# Mutations at the interface between a nanobody and a Thiocystis PilZ domain-containing protein

The target, a PilZ domain-containing protein from Thiocystis or possibly one domain of it, has the sequence: MDHRLGQRVDITLPVRLRFQDQTNHSGFTVNVGRGGMFVETRAPVPAHGCVEVQIALDLSAGGQDILLSAFVVHRFGSGLGLMFRDLDASNGQMIENLLIQFG

The starting binder is a nanobody (VHH) with the sequence: QVQLVESGGGLVQAGGSLRLSCAASESLSRFEDMGWFRQAPGPEREFVATIFLDLGRTYYRNSVKGRFTISRDNAKNTVYLQMNNMKPEDTAVYYCAADLPGSTSWFNDYEYWGQGTQVTVSS

Predicted complex (target, then binder):
């Protein structure tokens, strides 16, 4: 049982990671859970461990994306483990919907 | 200044194929990702496909999966969109877009855009 994050679903979605220096880095999700996710990216480990994350649910114009803050909690190879910092109710519901749809 | 030039648009019958090209004025190795968007008559430009150039991964709008393929030719600094089994709803102006590493842009707000190429699919 994954005590860190609860249920995780294996899903591939595009992400952008914005570091504190305002640079964006591209990647894609490997799995997503209620409290965090694992992202494959060639981005370096950021100097500041908090990043902003865009998870693209619908890349169409005006599409709904999940925009949230996360801590980088570990790195495995080309992946970063992220723990969500503060989910508001809207983002929490969007994550929950992903878990239902792909879980 | 990065410049992107689309070509290959035109008129095609439903079920037909076209290949769009996006020639970049810079080496493709300088870009983080490049993608194709389209705008039909209506309110908003929509995502079609993207290629993450450093990861070598691709992502597609669901309605085009299996019909469209994004690819690249690094020697020609060109990204392609192969469009097969085209449908009238694919009619749009198609735009190529790109971001550099370290861009401040989010998805759907890319830094560089081409002028667009018209694609019309007749029934």
């Amino acid at each position: 049982m994954d005590h860190r994050l609860g249920q995780r679903v294996d899903i591939t979605l595009p992400v952008r990671l914005r570091f504190q220096d305002q640079t964006n880095h591209s990647g894609f999700t490997v799995n997503v859970g209620r409290g965090g996710m694992f992202v494959e990216t060639r981005a370096p480990v950021p100097a500041h461990g908090c990043v902003e994350v865009q998870i693209a649910l619908d890349l169409s114009a005006g599409g709904q994306d999940i925009l949230l803050s996360a801590f980088v909690v570990h790195r495995f190879g080309s992946g970063l483990g992220l723990m969500f910092r503060d989910l508001d109710a809207s983002n929490g519901q969007m994550i929950e919907n992903l878990l239902i749809q792909f879980g | 200044q990065v410049q992107l030039v689309e070509s290959g648009g035109g008129l095609v019958q439903a079920g037909g194929s076209l290949r769009l090209s996006c020639a970049a004025s810079e080496s493709l190795s300088r870009f983080e990702d490049m993608g194709w968007f389209r705008q039909a008559p209506g309110p908003e430009r929509e995502f079609v496909a993207t290629i993450f150039l450093d990861l070598g991964r691709t992502y597609y709008r669901n309605s085009v999966k299996g019909r469209f393929t994004i690819s690249r030719d690094n020697a020609k600094n060109t990204v392609y969109l192969q469009m097969n089994n085209m449908k009238p709803e694919d009619t749009a102006v198609y735009y190529c877009a790109a971001d550099l590493p370290g861009s401040t842009s989010w998805f759907n707000d890319y830094e560089y855009w081409g002028q667009g190429t018209q694609v019309t699919v007749s029934s």

The site lies mainly on target strands, including P14, R16, N24, S26 and F28, and extends to loops at R42 and L59 to A61. The binder meets it with all three complementarity-determining regions (CDRs) and part of its framework. Numbering is sequential along each chain and follows no antibody scheme.

All structures and binding outcomes here are computed predictions, not measurements. Each mutant is compared with its parent, the best design up to that point.

## F52→I and Y59→Q

Making F52→I and Y59→Q together in CDR2 gives a poorer predicted binder. In the parent, both aromatic rings rest on target P14, with F52 also meeting target S26 and Y59 meeting target L59. Removing flat surfaces from around the proline may be costly, but the mutant cannot be placed reliably on the target, and the two mutations cannot be judged separately.

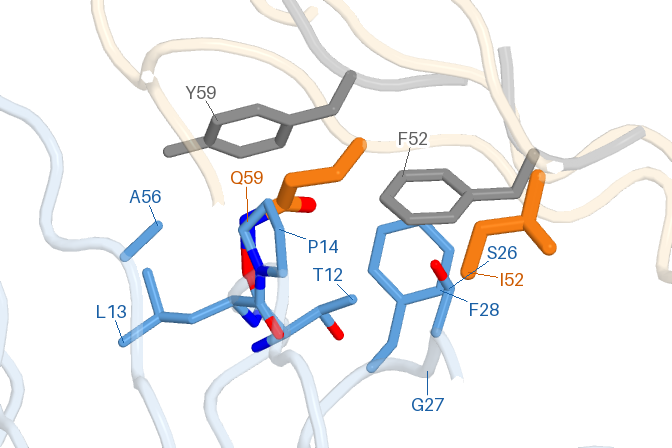
Binder F52→I and Y59→Q near target P14, S26 and F28, with old side chains gray, new ones orange and target residues blue. These views use one predicted model apiece and draw its polar contacts as dashes; the text goes by what most predictions agree on, which may be fewer bonds.

## S105→T

S105→T, in CDR3, leaves predicted binding about the same and is not kept. Threonine preserves the hydrogen bonds from this position's backbone to target R16 and N24. Neighbouring binder residues S103 and T104 each lose a backbone hydrogen bond to target N24, at no evident cost.

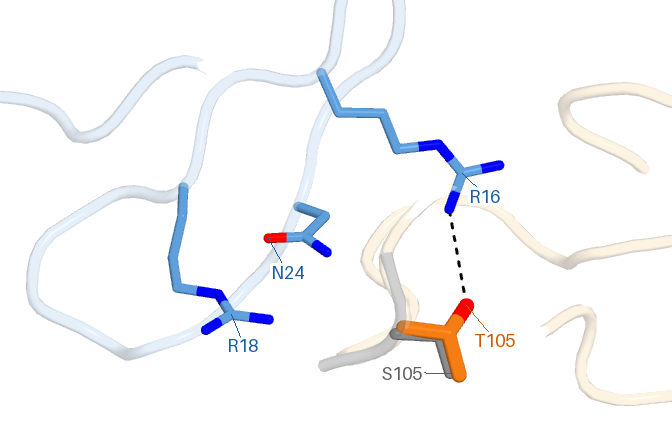
Binder S105→T beside target R16, R18 and N24.

## F52→Y and T104→S

With F52→Y in CDR2 and T104→S in CDR3, the modelled interface is no better or worse, and the parent stays. The tyrosine ring lies against target S26 and F28 instead of P14 and S26. S104 retains the backbone hydrogen bond to target R18 but not that to N24, and binder F107 loses contact with target L59. Both mutations are conservative, which may explain the tolerance.

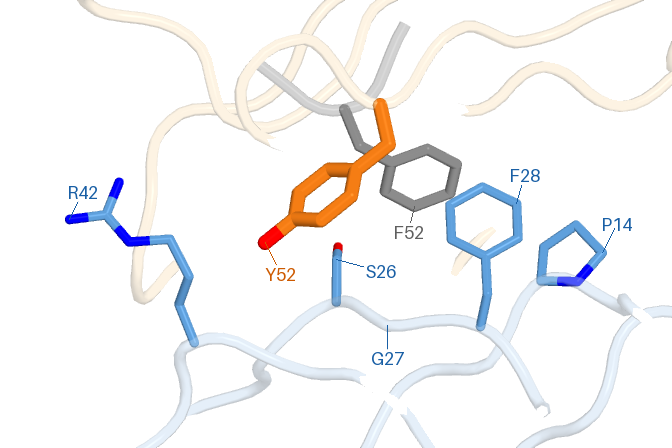
Binder F52→Y with target P14, S26, G27 and F28.

## Y59→N

Y59→N alone brings a predicted loss. Asparagine is short and polar, and probably cannot replace the CDR2 ring that covers the nonpolar target residues P14 and L59. This inference rests on the parent's contacts, because the mutant has no dependable modelled position.

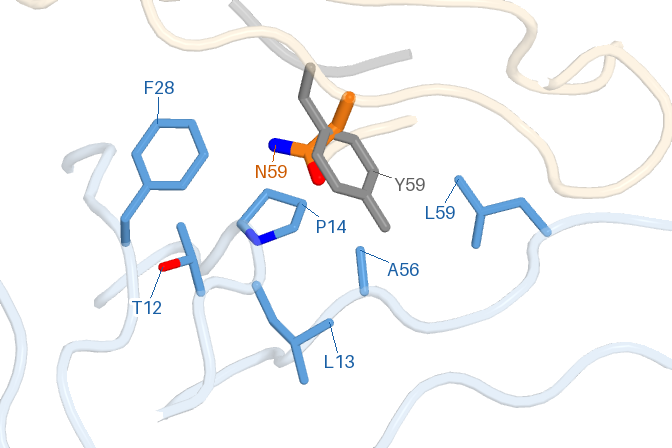
Binder Y59→N near target P14, F28 and L59.

## N108→P

N108→P, in CDR3, produces a large predicted gain. The asparagine only grazes target L59 and S60, whereas proline sits against S60 and A61 in the same target loop. Elsewhere, binder E32 gains packing and a hydrogen bond with target H25, and binder D33 bonds to target S26, although binder S103 loses a bond to target N24.

Proline restricts the backbone and offers a compact nonpolar ring, so it may hold CDR3 in a shape that also seats CDR1 better. This mutant becomes the parent.

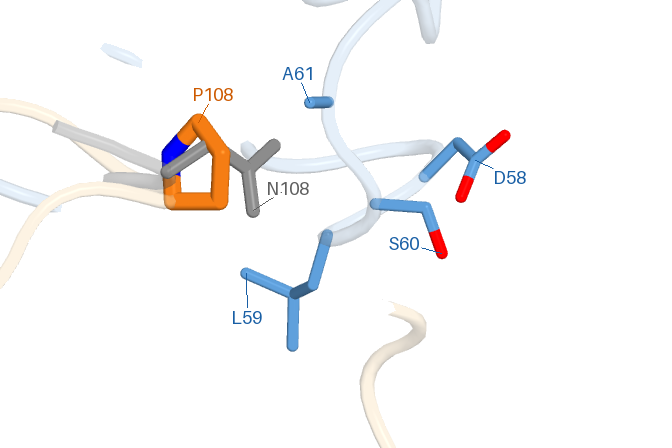
Binder N108→P beside target L59, S60 and A61.

## R57→L and Y59→M

The modelled interface deteriorates sharply with R57→L and Y59→M in CDR2. In the parent, R57 lies along target F28 and Y59 against target P14 and L59. No reliable arrangement emerges for the mutant. Both replacements are hydrophobic, so hydrophobicity alone seems insufficient here, though either mutation could be responsible.

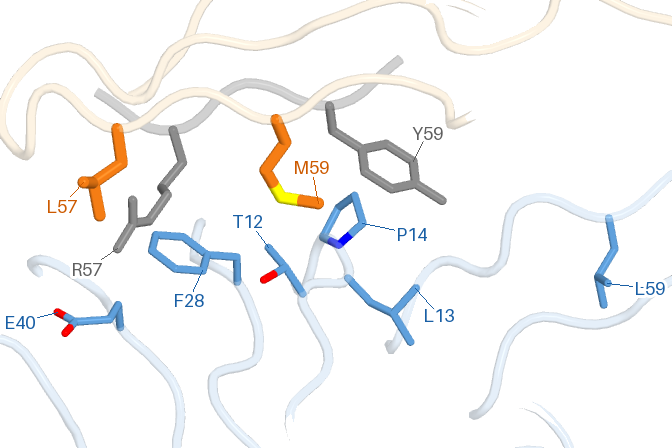
Binder R57→L and Y59→M with target T12, P14, F28 and L59.

## L100→R and S105→T

The CDR3 mutant carrying L100→R and S105→T is a better predicted binder. L100 has no persistent target contact, and R100 merely brushes target N24. T105 keeps the backbone hydrogen bonds to target R16 and N24 and adds a side-chain bond to R16. Meanwhile, binder D54 loses a salt bridge with target R42.

Threonine's branching may orient its hydroxyl toward the arginine. However, S105→T alone is neutral in the starting design, so the gain could come from R100, from T105 in the presence of P108, or from both. The two mutations are carried forward in the new parent.

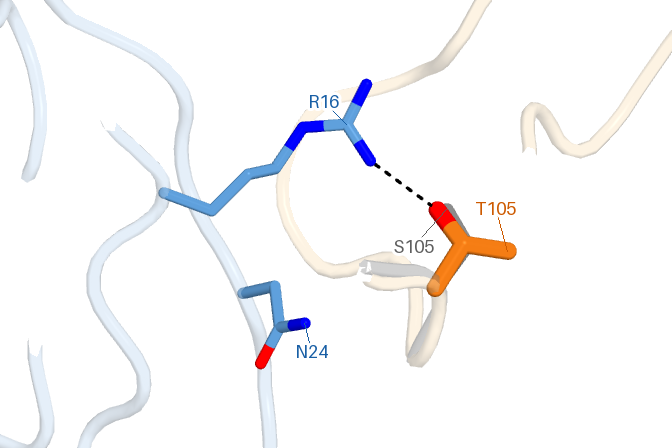
Binder S105→T beside target R16 and N24.

## R30→S

R30→S makes no appreciable difference to predicted binding and is not retained. Neither side chain at this CDR1 position engages the target consistently, which probably explains why the charge is dispensable.

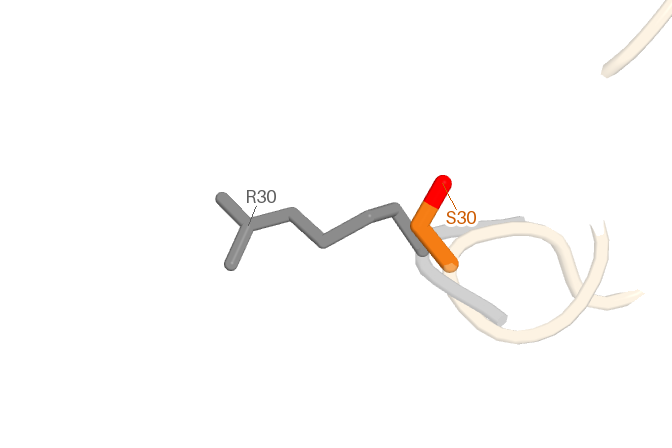
Binder R30→S, with no target residue close enough to be drawn.

## F31→I and F52→V

Predicted binding holds level with F31→I in CDR1 and F52→V in CDR2, so the parent is unchanged. Position 31 has no lasting target contact in either form. The parent's F52 spans target P14, S26, G27 and F28, while valine reaches only S26 and F28.

Hydrogen bonds from binder E32 to target H25 and from binder R57 to target T12 disappear, as does the packing of binder D33 against target S26. New contacts may compensate, since binder Y59 now meets target F28 and binder W106 meets target N24.

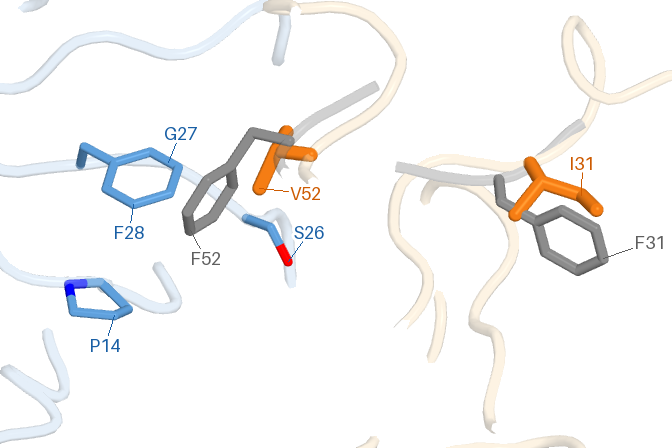
Binder F31→I and F52→V with target P14, S26, G27 and F28.

## F52→V and P101→K

Pairing F52→V with P101→K in CDR3 results in a predicted loss. Valine again reaches only target S26 and F28, and the same contacts vanish elsewhere as in the preceding mutant. P101 lightly touches target N24 and H25, whereas lysine finds no stable partner. The comparison suggests that losing the proline loosens CDR3, although P101→K is not tested alone.

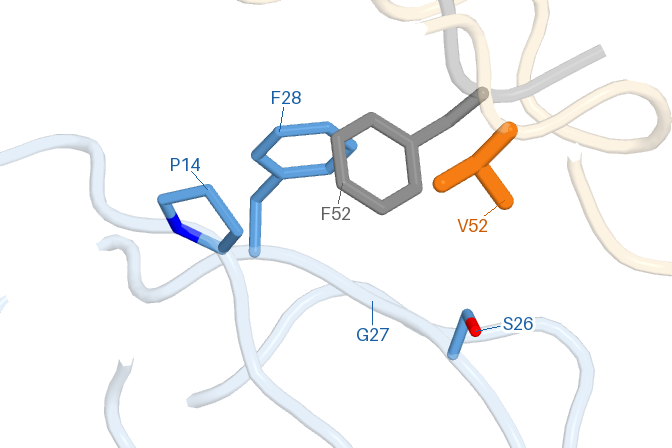
Binder F52→V near target P14, S26, G27 and F28.

## D54→S and F107→W

D54→S in CDR2 with F107→W in CDR3 gives a much poorer predicted binder. Serine still contacts target R42. Tryptophan, like phenylalanine, lies among target P14, V15, R16, Q54, A56 and L59 and keeps the backbone hydrogen bond to Q54.

These unchanged partners do not explain the result. Further away, binder E32 loses its bond to target H25, and binder D33 and F52 lose packing against target S26 and G27, respectively. The larger ring may displace the binder, but removal of the aspartate's charge could also matter.

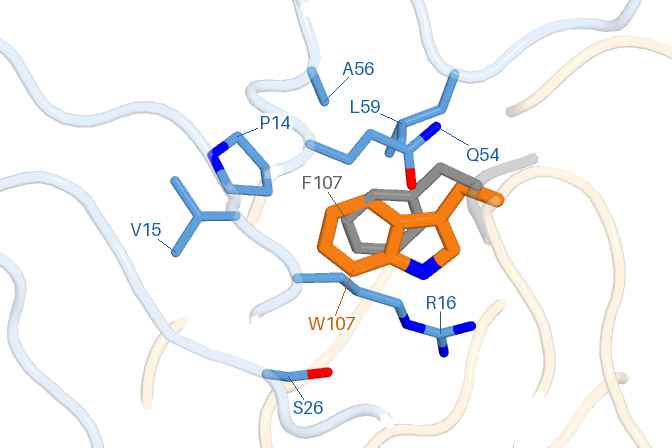
Binder F107→W among target P14, V15, R16, Q54, A56 and L59.

## F52→V and G56→D

The CDR2 pair F52→V and G56→D yields neither a predicted gain nor a loss, and is not adopted. Position 56 makes no steady contact before or after, and valine again covers only target S26 and F28. Binder R57 leaves target T12, perhaps offset by binder Y59 reaching target F28 and the backbone of binder D54 bonding to target R42. An aromatic ring at position 52 thus appears dispensable in some combinations.

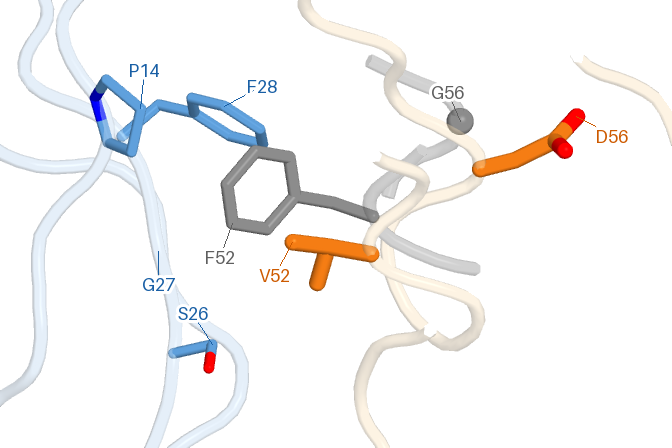
Binder F52→V and G56→D with target P14, S26, G27 and F28.

## Y59→Q

On its own, Y59→Q makes the modelled interface deteriorate. In this parent, the CDR2 tyrosine covers target T12, L13, P14 and L59. Glutamine keeps the P14 contact and hydrogen-bonds to the backbone of target T12, apparently a poor exchange for the broad ring. The framework also loses contacts, those of binder E44 and R45 with target A61 and of binder F47 with target S60.

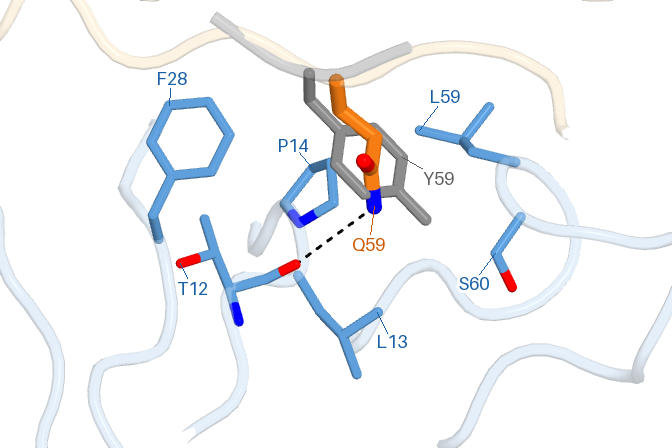
Binder Y59→Q beside target T12, L13, P14 and L59.

## P108→F

A large predicted loss follows P108→F in CDR3. Phenylalanine contacts target A56 in place of S60. Binder E32 and F47 lose hydrogen bonds to target H25 and S60, respectively, and binder D33 no longer rests against target S26. New contacts, including a salt bridge from binder D54 to target R42, do not compensate. Proline's value therefore seems to lie in its compact shape or backbone constraint more than in its nonpolar character.

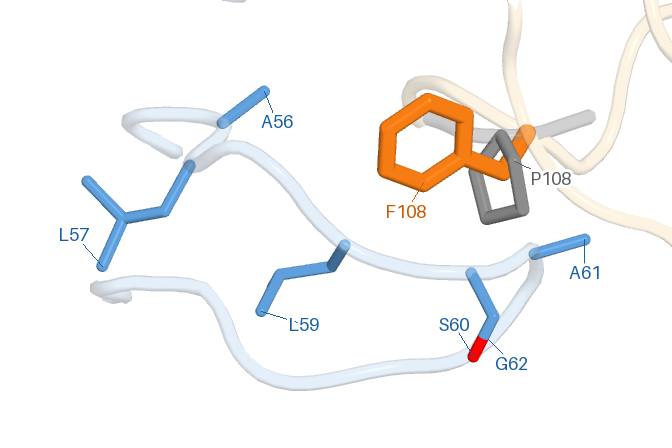
Binder P108→F near target A56, L59, S60 and A61.

## Y110→F

Y110→F is about as good a predicted binder as the parent, which is retained. Either ring at this CDR3 position makes only glancing contact with target R16, so the hydroxyl appears to contribute little. Packing between binder D33 and target S26 is lost without evident penalty.

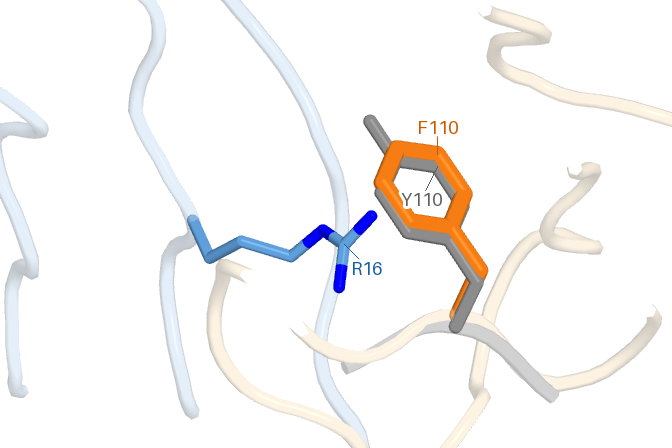
Binder Y110→F beside target R16.

## E32→N

With E32→N in CDR1, the modelled interface deteriorates greatly. Glutamate lies against target H25 and S26, hydrogen-bonding to the histidine and to the serine's backbone. Asparagine keeps only the packing against S26, probably because it lacks the reach and charge of the carboxylate. Binder D33 and R57 also lose packing with target S26 and T12, respectively, although binder D54 gains a salt bridge to target R42.

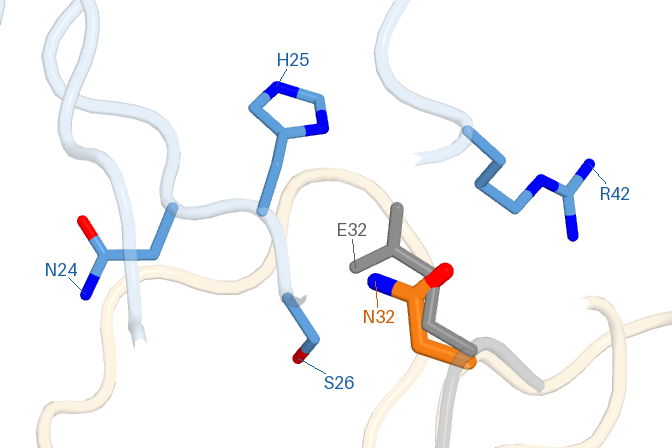
Binder E32→N with target N24, H25 and S26.

## F107→W and P108→N

Together in CDR3, F107→W and P108→N cause a large predicted loss. The parent's F107 fills the patch around target P14, V15 and A56, with P108 against target S60. The mutant's placement is too uncertain to assign contacts. It both enlarges the ring and reverses an earlier favourable mutation, so the two effects cannot be separated.

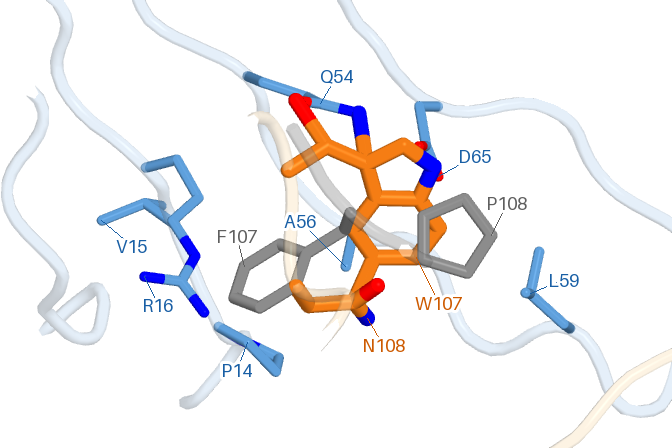
Binder F107→W and P108→N with target P14, R16, Q54, A56 and L59.

## R30→S and P108→N

Combining R30→S in CDR1 with P108→N in CDR3 makes a far poorer predicted binder. Position 30 remains without a regular target partner. Asparagine trades proline's contact with target S60 for a hydrogen bond to the backbone of target L59. Binder E32 loses its bond to target H25, and binder D33 loses both bonding and packing with target S26.

Because R30→S alone is neutral in this parent, P108→N is the likely cause. The accompanying changes support the idea that the CDR3 proline helps to position CDR1.

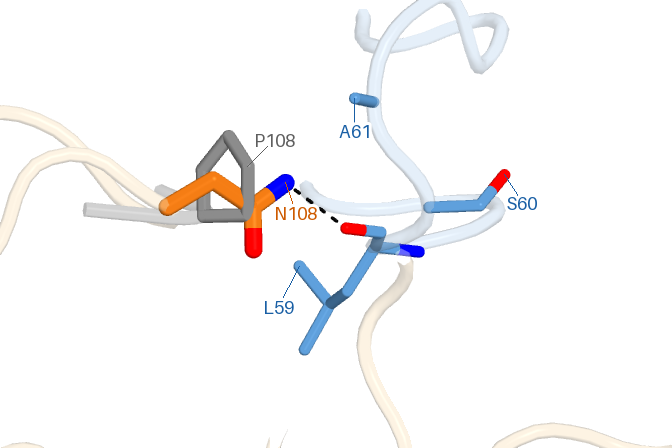
Binder P108→N beside target L59, S60 and A61.

## The design with L100→R, S105→T and N108→P

The best design carries L100→R, S105→T and N108→P, all in CDR3. It is a far better predicted binder than the starting nanobody, and its interface is modelled with confidence.

Its sequence is: QVQLVESGGGLVQAGGSLRLSCAASESLSRFEDMGWFRQAPGPEREFVATIFLDLGRTYYRNSVKGRFTISRDNAKNTVYLQMNNMKPEDTAVYYCAADRPGSTTWFPDYEYWGQGTQVTVSS

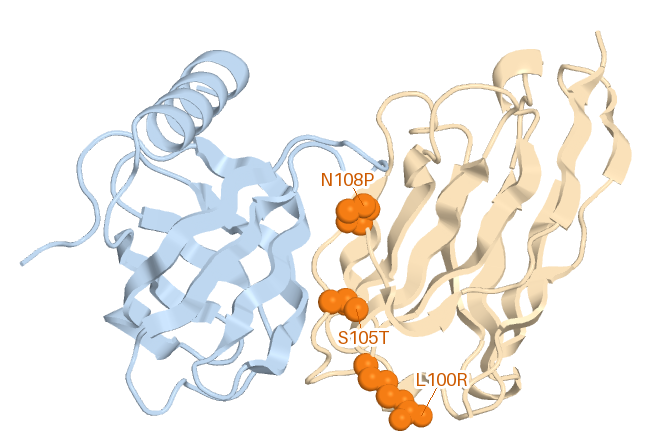
The whole final complex, with the target pale blue, the binder pale orange and the side chains of L100→R, S105→T and N108→P as orange spheres.

## What the predictions favour at this site

The clearest preference is for proline at binder position 108, against the target loop at S60. Beside it, binder F107 and W106 supply aromatic surface around target R16 and Q54. Binder D33 and D99 form salt bridges with that arginine, and the CDR3 backbone bonds to target N24 and R18, though the importance of these polar contacts is inferred from the structure alone. Binder R100 and T105 are favoured as a pair.

Outside CDR3, the predictions favour a long acidic side chain at binder position 32, reaching target H25 and S26, and tyrosine at position 59, covering target P14 and L59. Binder position 52 accepts tyrosine or valine in some combinations, and the peripheral positions 30, 31, 56 and 110 tolerate the replacements tried without a predicted gain.

The predictions argue against asparagine or phenylalanine at binder position 108, asparagine at 32, and an amide in place of the ring at 59. F107→W, D54→S, P101→K, F52→I, R57→L and Y59→M also warrant caution, although each appears only in double mutants. Overall, the modelled site favours broad ring contacts, polar side chains long enough to reach their partners and, apparently, a constrained CDR3, and a new hydrogen bond or salt bridge does not make up for losing these.